Substitutions in a minibinder against a Chloroflexota FAD/NAD(P)-binding domain-containing protein

Target, the FAD/NAD(P)-binding domain-containing protein: MYPKETNKEIIIIGGGPGGITAAIQLKRYRLEPLLLERRELGGLLWNANLVENYPGFPNGVTGEKLIRLMRKQIERIGVNMAHEEVVKVDWEGERFKVTTKHATRTTDFLIIASGTKSKPLPDVISPEARDRVFTEVWPLLKEEGKRIVVIGAGDAAFDYALNLSKKRNIVTILNRGETVKCLGLLFERASSEARIRYRAGITVSRITLDETATSLQVRCEANGERDTPSTSLRTSIPLHADYVLFAVGRVPNRDFLSEEIRQREQELVEAGRLYFVGDVKNESFRQVAIATGDGLRAAMQIYFSVGRDNISRYKDVK

Starting binder, 66 residues: SRREELEKLYREIMRLMKRNGDEDTKIGREIRKAFEKLMKNPDDAWLADEFLFMVEFYVRKVKERR

This is the structural model for those sequences.
Amino acid sequence: MYPKETNKEIIIIGGGPGGITAAIQLKRYRLEPLLLERRELGGLLWNANLVENYPGFPNGVTGEKLIRLMRKQIERIGVNMAHEEVVKVDWEGERFKVTTKHATRTTDFLIIASGTKSKPLPDVISPEARDRVFTEVWPLLKEEGKRIVVIGAGDAAFDYALNLSKKRNIVTILNRGETVKCLGLLFERASSEARIRYRAGITVSRITLDETATSLQVRCEANGERDTPSTSLRTSIPLHADYVLFAVGRVPNRDFLSEEIRQREQELVEAGRLYFVGDVKNESFRQVAIATGDGLRAAMQIYFSVGRDNISRYKDVK
Amino acid sequence: SRREELEKLYREIMRLMKRNGDEDTKIGREIRKAFEKLMKNPDDAWLADEFLFMVEFYVRKVKERR
């Protein structure tokens, strides 16, 4: 096959479900995308416990198993991948300029599948405690027999606690508010797990190493002056923990986009040159199935764009 | 002492379980196992926390039956 039909370059930033799907489909179109992933393929799916809303798995599928399946698929088709973190994306000479610590590359089409990152944390963590405080659950999934504090009230907090409890960890969920913000199903499951304890109305005021420097002291303040049965026993003294996990919300991972790209964003999207895929764009609609659909659509749109350019080029028979 | 306090709590929980018919349930077996491990290493903070977590869970479940 002559390669001249596919001179257009394509870069995908992020190896989550959306990026993987886009890469697979582009490869099926005989377009040669480069997938840039800073860590490991899987994206935020590494944080998922049980995925119950991805069709094809009647009993659900764990995030880890789904990652393994997706990894096998992308590796089998032979997508070109580089383990590099994108630090900046600029617009230069009618092309994207993508900079990593290792290289600078240009490209005609750019797919942003960079997911989300944790919201900024409150200033309650002493410097010496930082190595035991996390915003992602995946680094903790191998831990066994540990005391873990999870800070948050949403689906992520409860899903993380359920996942961590599988390995004989004991998990305390601290909610600064009075009501949960998670699916009732997740709350019921957590409430039925002997290794999970939930406390409402608790704000974490400080996280330090304990006097042995082998674990954390988590200082808690109960809301208000009023006694509540759920807060009076454990909140008057520091909690001890091996790790703290913040599950306090997420923001799109877009910091690498230059100001010029941000100002041109709508233009480049409308021109079929720039695509946002998955959790980076979907706000509250952050689901694996949506991310894979986004990735598939982006790949199809690029393919149609390349086809129109080829036809137009030949129509101008000079 | 701490050991004596834990042993006292265990006896109280075992009496409560017997009264409620819960001795041979999953949680009843788990509490017994956790306590046996704790008594082999009574100064182990994690084993104490694990035992207390399970006791707290059981007490909450009993209250919810009302």

The target site combined strand residues (K146, R147, I170, V171, T172, I196, R197, R199), loop residues (G145, R168, E193, A194, R195) and the helical S191 and S192. It was rich in arginine, with a small hydrophobic patch around I170 and V171. The starting binder met it mainly with helix 3, where the aromatic W46, F53 and F57 lay among the acidic D49, E50 and E56. All structures and binding effects described here were predicted by computation, not measured. Each trial was built on and compared with the baseline, the best design up to that point.

Trial 1 made K37Q in binder helix 2, and the modelled interaction was essentially unchanged. The lysine had sat close to the target's R168, one positive charge beside another. Glutamine removed that pairing and only grazed R168, while the binder's E50 gained packing against the same arginine. Relieving the apparent repulsion brought no clear benefit, and the starting design remained the baseline.

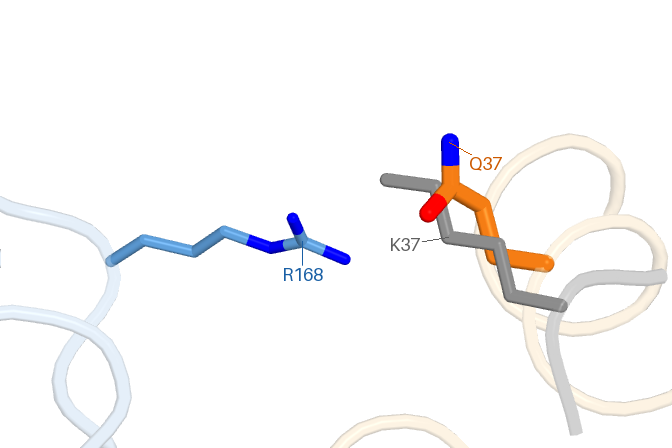
K37Q beside target R168, with the old side chain in gray, the new one in orange and target residues in blue. Dashes in these pictures mark polar contacts in a single prediction; only those that persist from model to model count as bonds in the text.

Trial 2 combined W46L and F53W in helix 3 and was predicted to impair binding severely. W46 had rested against the target's G145, K146, R147 and R168, and F53 against I170, V171 and R195 through R197. The variant could not be placed reliably on the target. Leucine may have covered too little surface, or tryptophan may have been too bulky, but the effects could not be separated. Neither was kept.

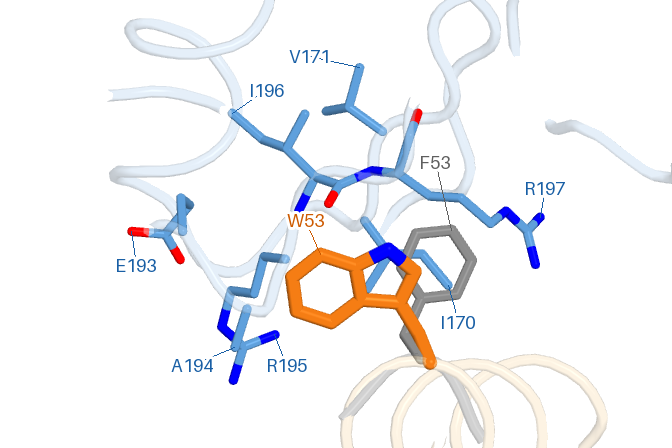
F53W overlaid on the baseline pose, with target I170, V171 and E193 through R197.

With K37R in trial 3, the modelled interaction got stronger. The arginine lay near the like charges of target R168 and R195, but it also packed against R168. The binder's M54 gained packing on target R195, while its R60 lost a hydrogen bond to the backbone of target S191. The flat guanidinium groups of arginines can stack despite their charge, so the added packing plausibly outweighed the repulsion. This variant became the baseline.

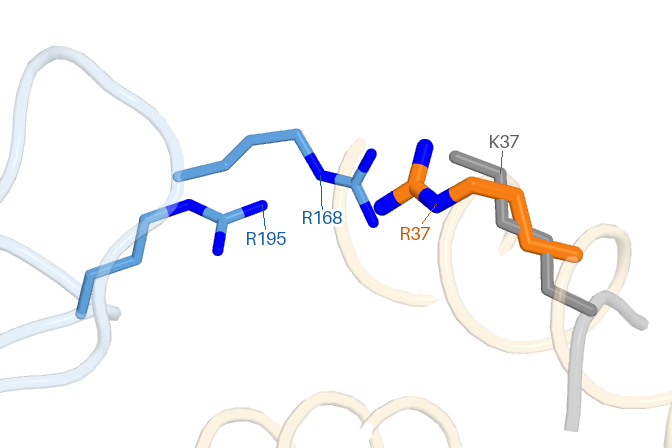
K37R with target R168 and R195.

Trial 4 paired E30K with R37H, both in helix 2, and the modelled interaction became much weaker. E30 had formed a salt bridge with target R195, and R37 had leaned on R168. No dependable bound arrangement emerged. Lysine reversed the charge facing R195 and histidine shortened the reach toward R168, so either could have contributed. The baseline stood.

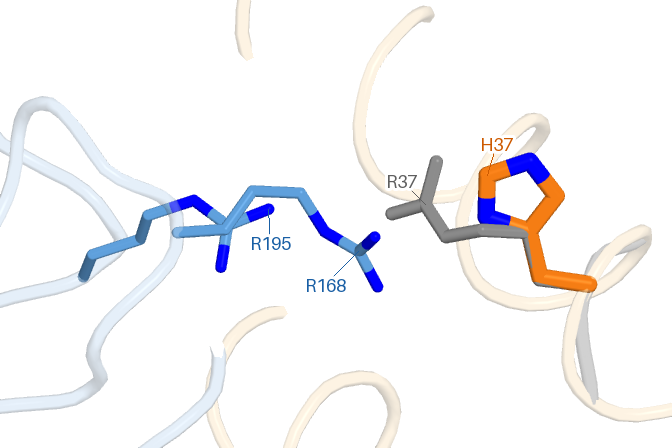
R37H overlaid on the baseline pose, with target R168 and R195.

I27R, the substitution in trial 5, was predicted to impair binding greatly. This helix 2 isoleucine had only brushed target A194, and the arginine made no lasting contact with the target. The contacts did not explain so large an effect, though the isoleucine may have helped hold the binder's helices together. I27 was retained.

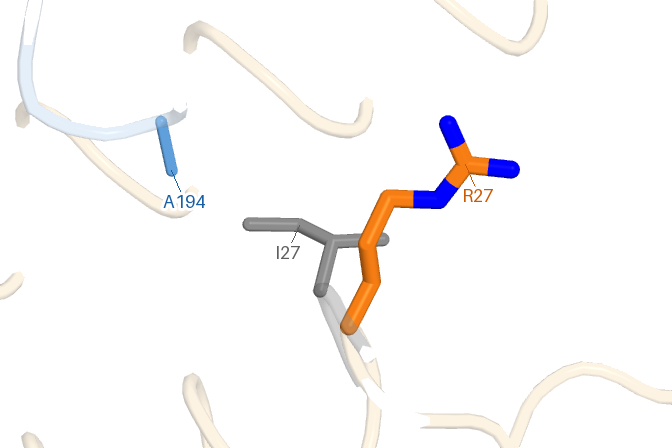
I27R near target A194.

In trial 6, R37E weakened the modelled interaction. The glutamate formed a salt bridge with target R168, as its charge would suggest, but lacked the packing that arginine had made there. Taken with the lysine and glutamine results, this suggested that close packing mattered more at position 37 than complementary charge. R37 stayed.

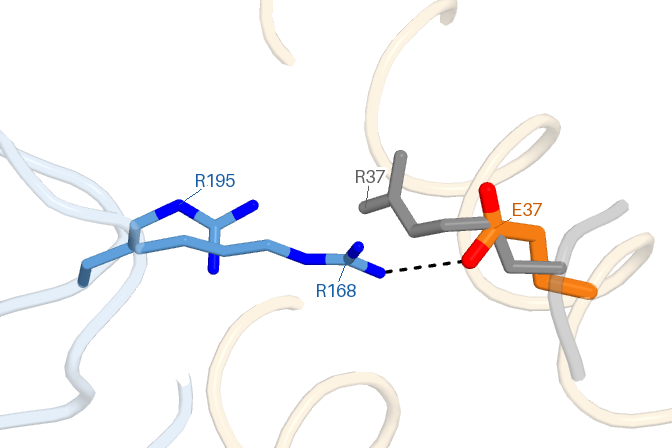
R37E with target R168 and R195.

Trial 7 introduced E50F and K61F into helix 3, and predicted binding fell sharply. In the baseline, E50 had formed salt bridges with target R168 and R195 and packed against R195, while K61 had donated a hydrogen bond to the backbone of target S191. A phenylalanine side chain could supply neither polar interaction, and the variant had no well-defined position on the target. The loss could not be assigned to one substitution, and both were dropped.

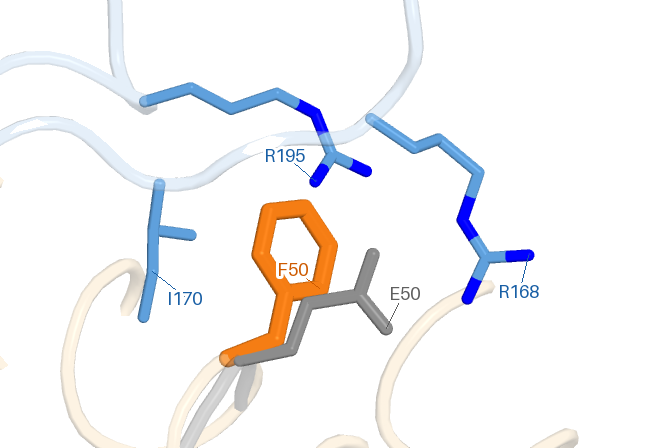
E50F overlaid on the baseline pose, with target R168, I170 and R195.

Trial 8 made W46F and A48R in helix 3, which together were predicted to improve binding. W46 had been packing against target G145 through R147 and R168 through I170. The smaller phenylalanine kept G145, K146, R168 and I170 but gave up R147 and N169. A48 had made no consistent contact, whereas R48 came near the like charge of target R147. Elsewhere, the binder's E50 gained packing on target I170, and its R60 recovered the hydrogen bond to target S191. The smaller ring may have let the helix settle more closely, but neither substitution was tested alone. Both entered the baseline.

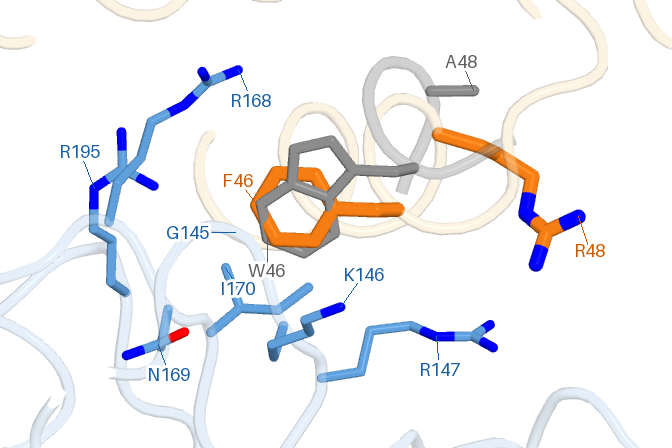
W46F and A48R with target G145 through R147, R168 through I170, and R195.

A45K and F53K, made together in helix 3 in trial 9, left the modelled interaction far weaker. A45 had been in marginal contact with target R147, and F53 had covered I170, V171, R195 and R197. The variant found no convincing placement. Both lysines brought positive charge toward target arginines, and one also removed a ring from the hydrophobic patch, so there were several possible causes. Neither was carried forward.

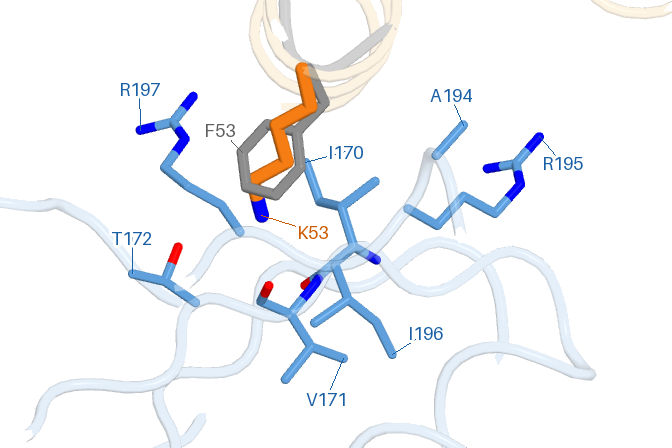
F53K overlaid on the baseline pose, with target I170 through T172 and A194 through R197.

Trial 10 made F53E alone, with a large predicted loss of binding. Glutamate formed a salt bridge with target R197 but lost the ring's packing on I170, V171, R195 and R197. Other binder residues shifted too: F46 traded target R168 for R147, D49 stopped packing on R147, and E50 no longer packed on I170. A salt bridge was apparently a poor exchange for covering the hydrophobic patch, and F53 was kept.

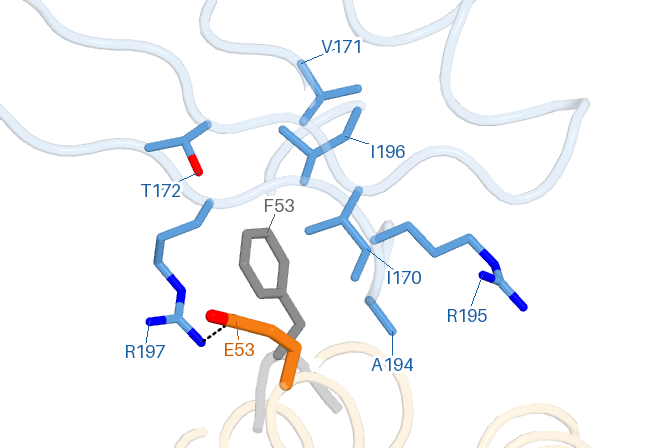
F53E with target I170 through T172 and A194 through R197.

For R48K in trial 11, predicted binding stayed about level. The arginine had been near target R147, and the lysine had no persistent target contact. Position 48 therefore seemed not to need arginine specifically, although both residues were positive and the role of that charge remained open. The baseline kept R48.

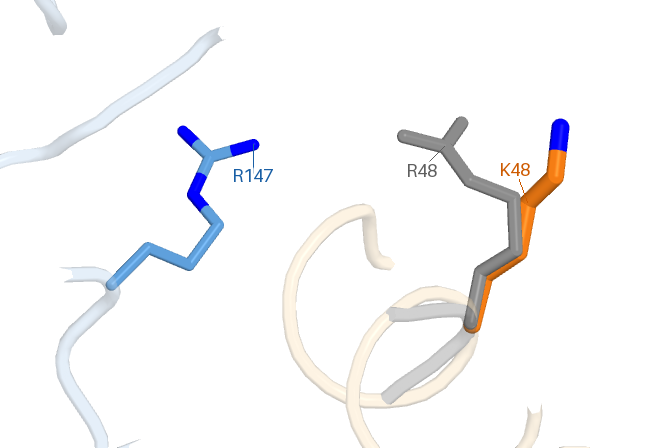
R48K near target R147.

Trial 12 placed M54D in helix 3 and was predicted to impair binding heavily. Methionine had packed against target R195, and aspartate formed a salt bridge with it instead. Packing was also lost between the binder's D49, E50 and F53 and the target's R147, I170 and V171, respectively. The short, charged side chain probably disturbed the seating of the helix, where methionine had offered a flexible nonpolar surface. M54 remained.

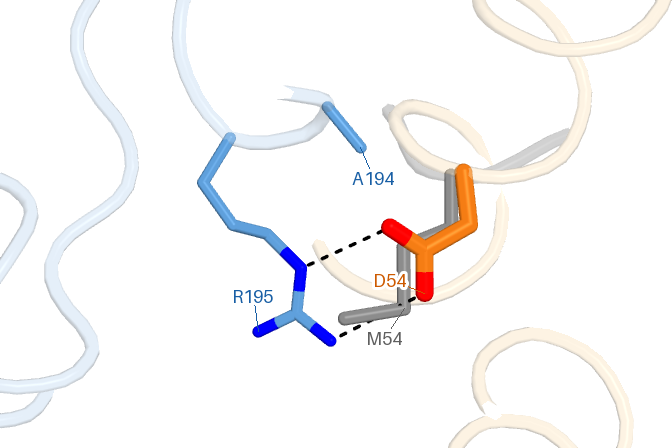
M54D with target A194 and R195.

The modelled interaction got much weaker when trial 13 combined F53D and F57N. F53 had covered the patch around target I170 and V171, and F57, a helical turn along, had lain against target S192, E193 and A194. With small polar residues replacing both rings, no reliable complex was predicted. This agreed with the F53E result, although the share due to each substitution was unknown. Both were discarded.

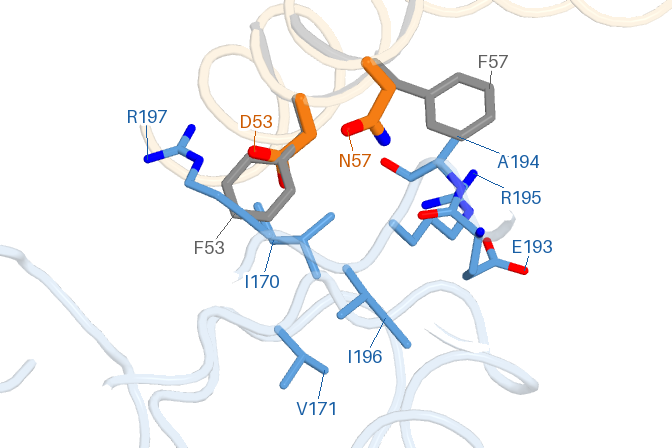
F53D and F57N overlaid on the baseline pose, with target I170, V171 and E193 through R197.

In trial 14, E50V was predicted to weaken binding drastically. The glutamate had bridged target R168 and R195 while packing against both and against I170. With valine, the binder had no settled position on the target. Valine is short, uncharged and less suited to helices, so the result suggested a need for glutamate's reach and charge, consistent with the variant carrying E50F. The baseline was unchanged.

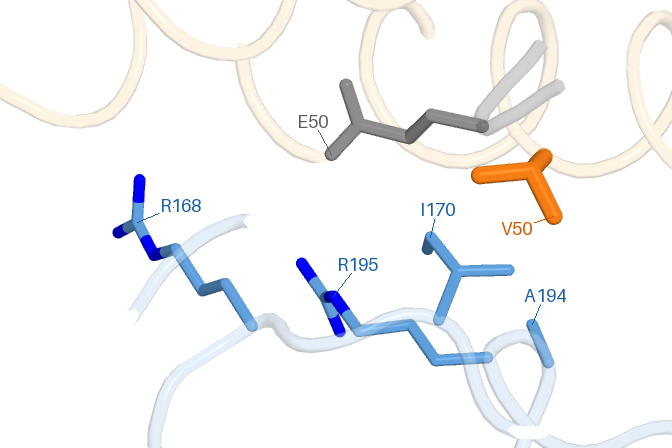
E50V overlaid on the baseline pose, with target R168, I170, A194 and R195.

Trial 15 made F57R, and the modelled interaction got weaker. In place of the ring's packing on target S192 through A194, arginine hydrogen-bonded to the backbone of S191, E193 and I196 and packed on A194 and R197. The binder's I27 and E30 also gained packing on target A194. However, binder F46 lost its packing on target R168 and binder E50 its packing on R195, while binder R60 lost its S191 hydrogen bond and came near the like charge of target R199. The new contacts seemingly did not repay these losses, and F57 was retained.

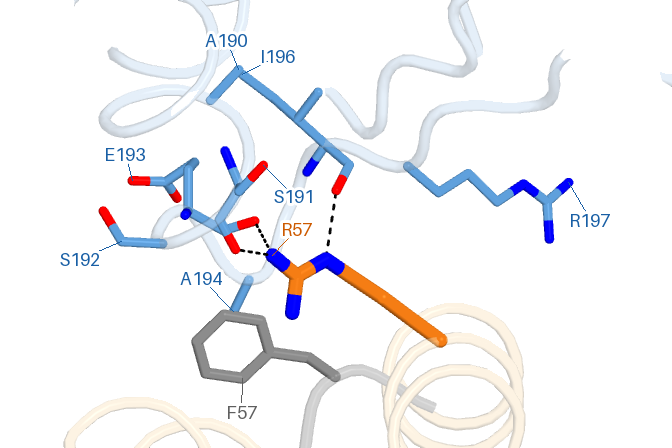
F57R with target A190 through A194, I196 and R197.

The best design overall was the one from trial 8, carrying K37R, W46F and A48R. Its interface was modelled with confidence, and its predicted binding was much stronger than that of the starting design.

Final binder: SRREELEKLYREIMRLMKRNGDEDTKIGREIRKAFERLMKNPDDAFLRDEFLFMVEFYVRKVKERR

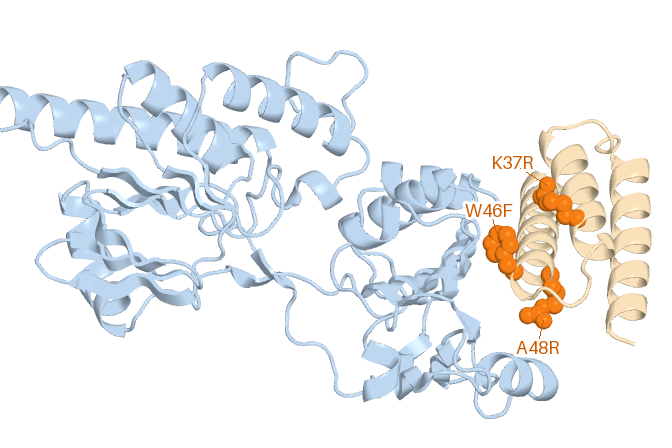
The whole final complex, with the target in pale blue, the binder in pale orange and the side chains that differ from the start as orange spheres.

Overall, the predictions favored a binder helix presenting aromatic rings interleaved with acids. The clearest preferences were for F53 over the target's I170 and V171, E50 between target R168 and R195, and a nonpolar M54 against target R195. Phenylalanine was also preferred to arginine at binder position 57, against target S192 through A194, and arginine did best at position 37, packed on target R168. F46 was favored together with A48R, and position 48 accepted lysine about as well. Binder D49 paired with target R147, E56 with R197 and R199, and R60 and K61 with the S191 backbone, though none of these was varied alone.

The predictions argued against replacing binder I27 with arginine, removing the acid at position 50, or adding acids merely because the target was positive. At binder positions 37, 53 and 54, a new salt bridge that came at the cost of packing weakened the modelled interaction each time.